# A nanobody against a polyketide synthase carrier domain

The starting design was a nanobody (VHH) that sat with all three CDRs and part of its framework against the carrier domain of highly reducing polyketide synthase 40 from Fusarium mangiferae.

Target: DAAKIVSAAIVQKLCKALSSSERDIDVSKPLHSYGVDSLVAVELRAWFMKEVGSDVAVFDIMSGQSLEELAELAAKRS

Starting design: QVQLVESGGGLVQAGGSLRLSCAASGFTYSIFSIHWYRQAPGKEREWVAAIYSRGRPIHYADSVKGRFTISRDNAKNTVYLQMNSLKPEDTAVYYCNVLLMLDRNNMLHYWGQGTQVTVSA

Predicted structure:
Amino acid sequence: DAAKIVSAAIVQKLCKALSSSERDIDVSKPLHSYGVDSLVAVELRAWFMKEVGSDVAVFDIMSGQSLEELAELAAKRS
Amino acid sequence: QVQLVESGGGLVQAGGSLRLSCAASGFTYSIFSIHWYRQAPGKEREWVAAIYSRGRPIHYADSVKGRFTISRDNAKNTVYLQMNSLKPEDTAVYYCNVLLMLDRNNMLHYWGQGTQVTVSA
Repeated sequence: DAAKIVSAAIVQKLCKALSSSERDIDVSKPLHSYGVDSLVAVELRAWFMKEVGSDVAVFDIMSGQSLEELAELAAKRS
Repeated sequence: QVQLVESGGGLVQAGGSLRLSCAASGFTYSIFSIHWYRQAPGKEREWVAAIYSRGRPIHYADSVKGRFTISRDNAKNTVYLQMNSLKPEDTAVYYCNVLLMLDRNNMLHYWGQGTQVTVSA
């Protein structure tokens, strides 16, 4: 399942981008829960384009949707 | 010049209620969303609630869902956080945050100075 693969990749990226240890990330929670701000969102946007091949805007990342929902969006746009 | 003015904090006993206000003025760019965050002593800042400009659902952190209500008064450009059934764990400085949209890929946060909420056992 493409969305599932993307979701796992986002979790790994968030751990690196936030300098988090291997914390338990719940994919059903909005990105705001993990301290994703507009600066982190710019980094995520670049990562989506380069590593996933998906055109995901900062607007999409900051829209309050869950990590799961964002993964679905990214998979559709790849 | 941009201003965010929080008010309504104070000391309250557990089980009580408080209503926080965030008055926003001076913004020339589109306000995408307005958020409440909180920071307890010795902890990292935690997102609490968000209210978006038109067409998006209101969101709450799991720890406050069902107890807190975010709302806005469009005429006064003011956002409120109604906090009911308060617990000592809710003790924190509460910050208003405006997320401005310059374009789809360029957004900026503006922070208020915070208002203290203290919930005694």

Numbering is sequential along each chain. Binder F32, L99, M101 and M107 covered a hydrophobic patch formed by target F59 and M62, while binder R104 made backbone-to-backbone hydrogen bonds with target V58 and F59. Binder H35, W47 and Y52 surrounded target H32, and binder D62 paired with target K29. All structures, and all effects of changes on binding, were computed rather than measured.

## 1. P57R + L99E + M101L

Binder P57 had no steady contact, while L99 touched target M62 and M101 touched target F59. The combination was a predicted upgrade to binding and became the incumbent.

R57 lay against target G64 and Q65 and formed a salt bridge with E69. E99 hydrogen-bonded to target H32, and L101 kept the F59 contact. Binder R104 switched its salt bridge from target D60 to D55. The added polar contacts may have helped, though no change was isolated.

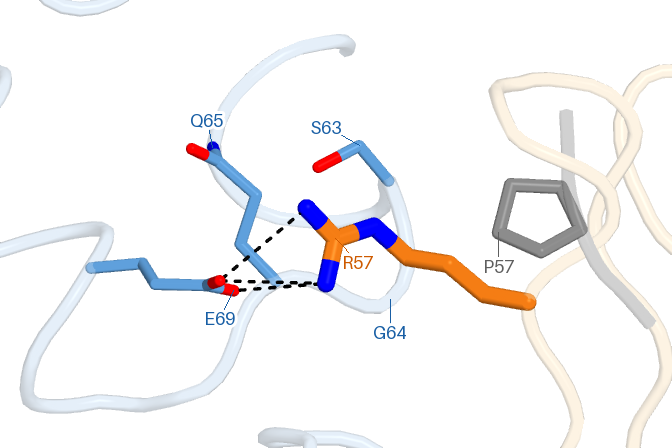
P57R near target S63, G64, Q65 and E69, with the old side chain gray, the new one orange and target residues blue. The close-ups each come from a single predicted structure, whose polar contacts are dashed; the text goes by what most predictions agree on, which may be fewer bonds.

## 2. Y52R + E99R + R104P

Binder Y52 and E99 hydrogen-bonded to target H32, and R104 held target D55 and the V58–F59 backbone. Predicted binding deteriorated sharply, and no reliable pose emerged. Proline lacks a backbone hydrogen-bond donor, and the arginines may have crowded target H32.

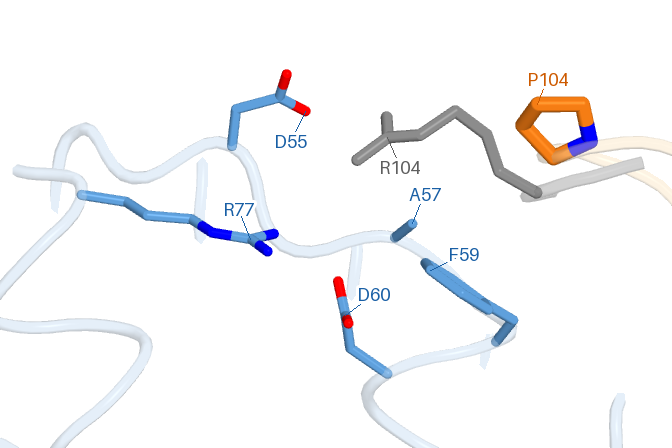
R104P laid onto the earlier design's pose, near target D55, A57 and F59.

## 3. N105D + H109S

Binder N105 hydrogen-bonded to target R45 and the V58 backbone, and H109 to target S38. The computed verdict was improved binding, making this design the incumbent.

D105 kept the backbone bond and formed a salt bridge with target R45, whereas S109 had no lasting contact. Adding charge without altering shape probably suited the arginine, and the S38 bond appeared dispensable.

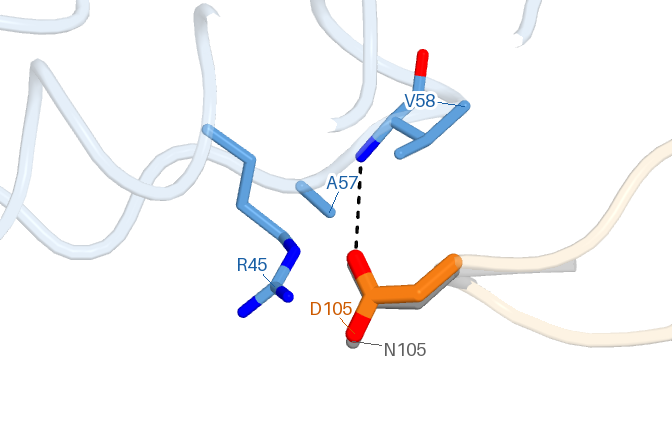
N105D beside target R45, A57 and V58.

## 4. F32W + R104I

Binder F32 rested on target F59, M62 and S63, and R104 paired with target D55. Modelled affinity sank far below the incumbent's.

W32 exchanged packing against target M62 for a hydrogen bond to its backbone. I104 retained the backbone bonds but lost the salt bridge. Either the larger ring or the missing charge could have been responsible.

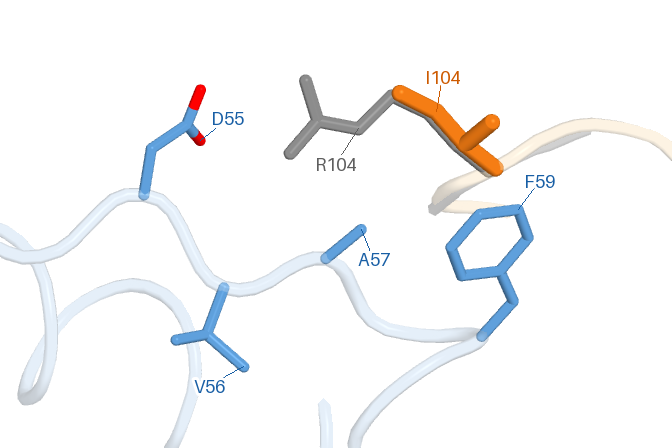
R104I near target D55, A57 and F59.

## 5. R104K + M107Q

Binder R104 contacted target D55, A57 and F59, while M107 lay on target V58 and M62. The variant lost much of its predicted affinity and could not be placed with confidence. Lysine preserved the charge, so arginine's shape, methionine's hydrophobicity or both may have mattered.

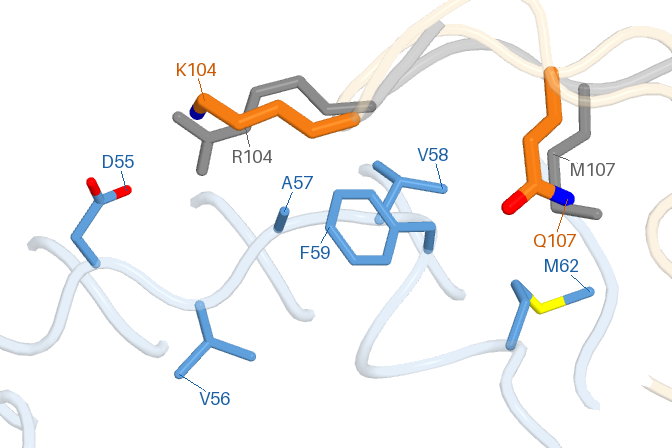
R104K + M107Q near target D55, V58, F59 and M62.

## 6. H59E + D105L

Binder H59 touched target P30 and bonded to the G64 backbone, and D105 paired with target R45. These changes were a large downgrade to predicted binding, leaving the pose uncertain. Leucine cannot form a salt bridge, and glutamate cannot normally donate a hydrogen bond as histidine can, so both sites may have suffered.

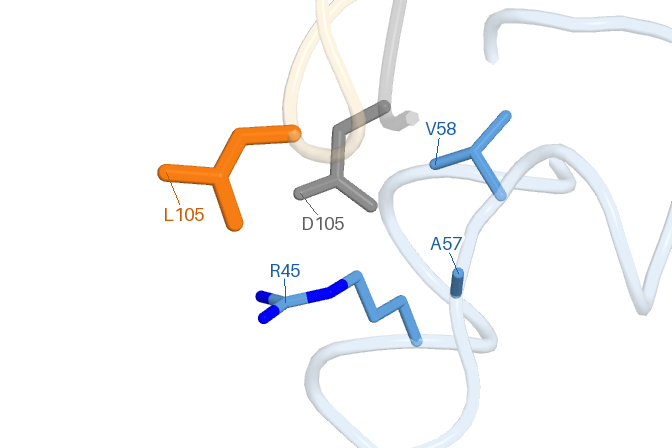
D105L beside target R45, A57 and V58.

## 7. R57P + R104F + M107V

Binder R57 and R104 paired with target E69 and D55, respectively, and M107 touched target V58 and M62. Computed binding deteriorated greatly, with no dependable pose. Removing both arginines while shortening a hydrophobic side chain plausibly left too little support.

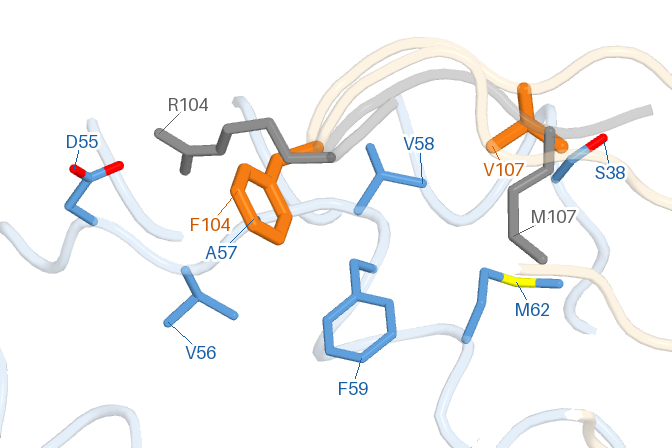
R104F + M107V near target D55, V58, F59 and M62.

## 8. R57S + L101T

Binder R57 reached target G64, Q65 and E69, and L101 rested on target F59. The predicted verdict was greatly reduced binding.

S57 made no steady contact, T101 only grazed target F59, and binder E99 lost its hydrogen bond to target H32. The replacements were probably too short for these sites.

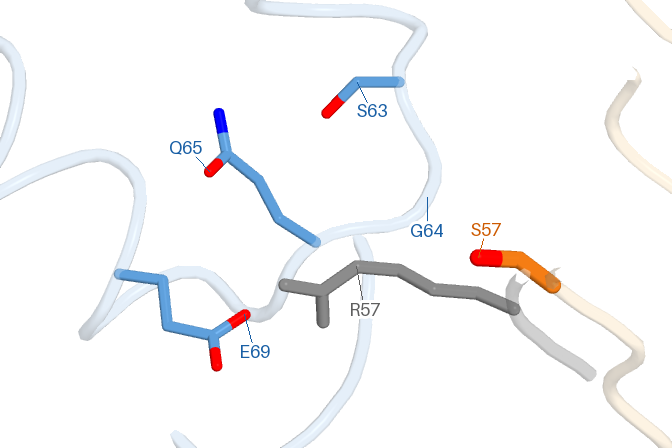
R57S near target G64, Q65 and E69.

## 9. R54V + N106V

Binder R54 only brushed target F59 and S63, and N106 had no stable contact. Predicted affinity rose above the incumbent's, and both changes were carried forward.

V54 settled against target F59 and S63, while V106 remained without a partner. Binder R57 traded its salt bridge with target E69 for a bond to the S63 backbone. A compact nonpolar residue at binder position 54 may have suited the edge of the hydrophobic patch.

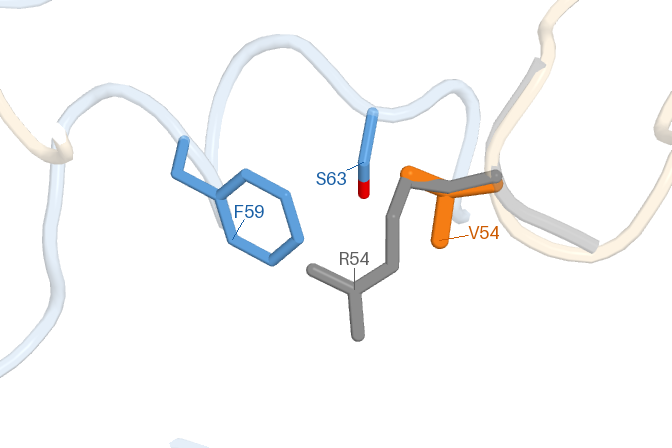
R54V beside target F59 and S63.

## 10. F32L + R104E

Binder F32 covered target F59, M62 and S63. R104 paired with target D55 but also lay near the like-charged target R77. The variant lost predicted affinity.

L32 kept the same partners, and E104 kept the backbone bonds without the salt bridge. Removing the repulsion from R77 apparently did not offset the loss of that bridge, the aromatic ring or both.

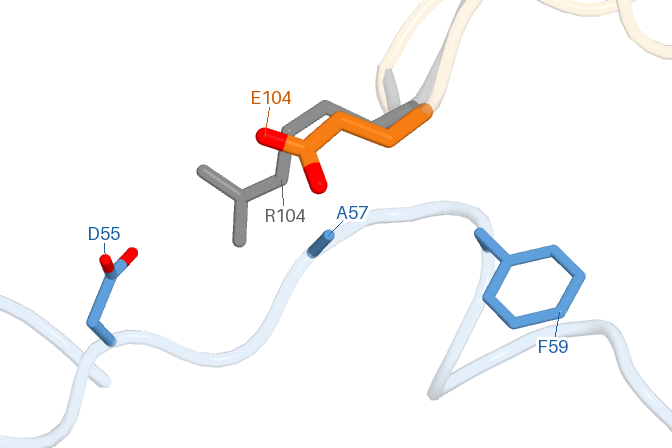
R104E near target D55, A57 and F59.

## 11. M107I + S109P

Binder M107 touched target M62, and S109 had no steady partner. The pair was about neutral for predicted binding, so the incumbent stayed.

I107 packed against target V58 and M62, and P109 skimmed target S38. Isoleucine seemingly filled methionine's hydrophobic role.

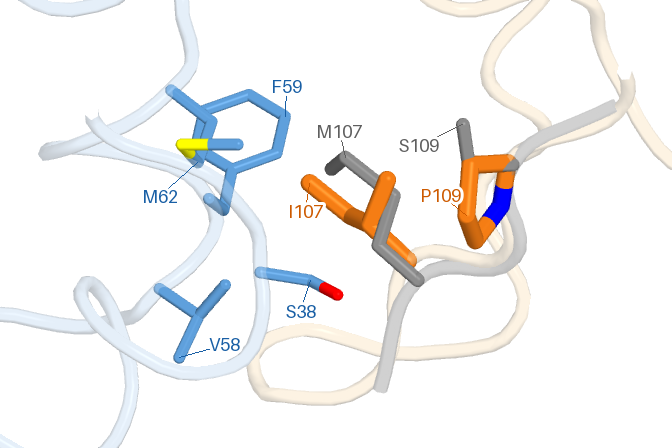
M107I + S109P near target S38, V58 and M62.

## 12. L101G + R104Y

Binder L101 lay on target F59, and R104 held target D55 and the V58–F59 backbone. Modelled binding deteriorated steeply.

G101 scarcely reached target F59, and Y104 lost both the salt bridge and the backbone bond to target V58. Poorer packing and weaker polar anchoring may both have contributed.

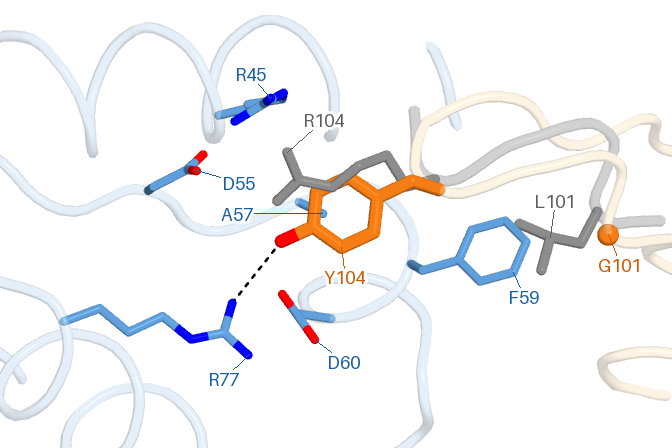
L101G + R104Y near target D55, A57 and F59.

## 13. F32Y + D105S

Binder F32 touched target F59, M62 and S63, while D105 engaged target R45 and the V58 backbone. The computed verdict was much weaker binding.

Y32 bonded to the target F59 backbone but left M62. S105 kept only a hydrogen bond to target R45. Neutral hydrogen bonds were probably poor substitutes for the lost packing and charge pairing.

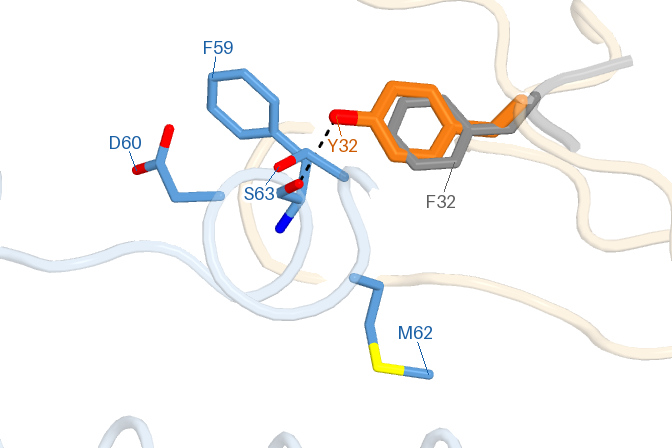
F32Y beside target F59, M62 and S63.

## 14. R57G + D105A

Binder R57 contacted target G64 and the S63 backbone, and D105 paired with target R45. Expected affinity fell far below the incumbent's, and no trustworthy pose was found. Neither replacement can make side-chain hydrogen bonds, which may explain the loss.

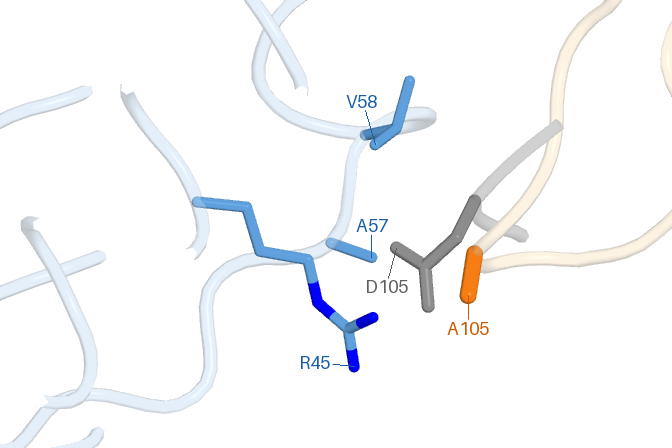
D105A beside target R45, A57 and V58.

## 15. F32I + R104E

Binder F32 spanned target F59, M62 and S63, and R104 paired with target D55. The variant suffered a large loss of predicted affinity.

I32 reached only target F59, and E104 lacked the salt bridge. The sole difference from design 10 was isoleucine in place of leucine, suggesting that a β-branched side chain fitted this patch less well.

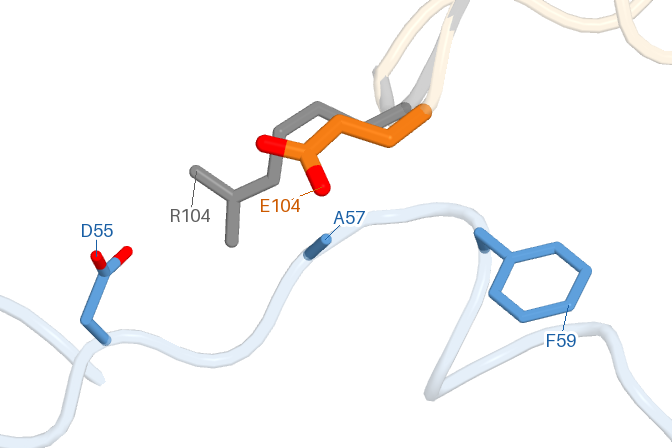
R104E alongside target D55, A57 and F59.

## 16. F32L + R104E + L108V

Binder F32 lay on target F59, M62 and S63, R104 paired with target D55, and L108 had no steady contact. The set was a large predicted downgrade.

L32 kept its partners and V108 gained none, while E104 lost the salt bridge and the backbone bond to target V58. Only L108V distinguished this from the milder loss in design 10. Direct contacts did not explain its cost, though it may have shifted CDR3.

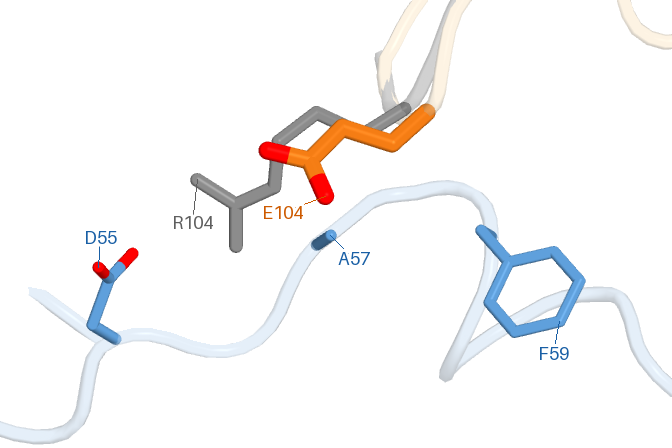
R104E with target D55, A57 and F59.

## The resulting design

Design 9 was the best overall, with predicted binding far better than at the start. It carried R54V + P57R + L99E + M101L + N105D + N106V + H109S.

Final sequence: QVQLVESGGGLVQAGGSLRLSCAASGFTYSIFSIHWYRQAPGKEREWVAAIYSVGRRIHYADSVKGRFTISRDNAKNTVYLQMNSLKPEDTAVYYCNVELLLDRDVMLSYWGQGTQVTVSA

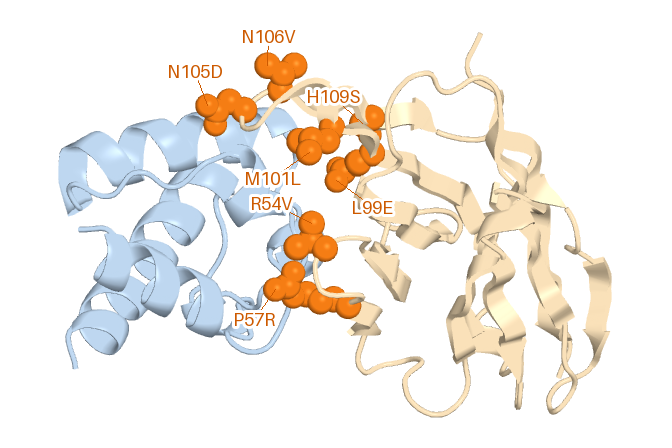
The whole final complex, with the target pale blue, the binder pale orange and side chains that differ from the start as orange spheres.

## What the target wants from a binder

Because changes came in groups, individual preferences remain inferences. The predictions favored nonpolar cover over target F59 and M62, from binder F32, V54, L101 and methionine or isoleucine at 107. Around that patch, they favored binder D105 against target R45, binder R104 against target D55 and the V58–F59 backbone, and a long polar residue such as binder R57 beside target S63 and G64. Binder Y52 and E99 supplied hydrogen bonds to target H32, and binder H59 to the target G64 backbone.

The predictions argued against shrinking binder positions 57 or 101, removing the acid at 105, or replacing F32 or R104, even with similar residues.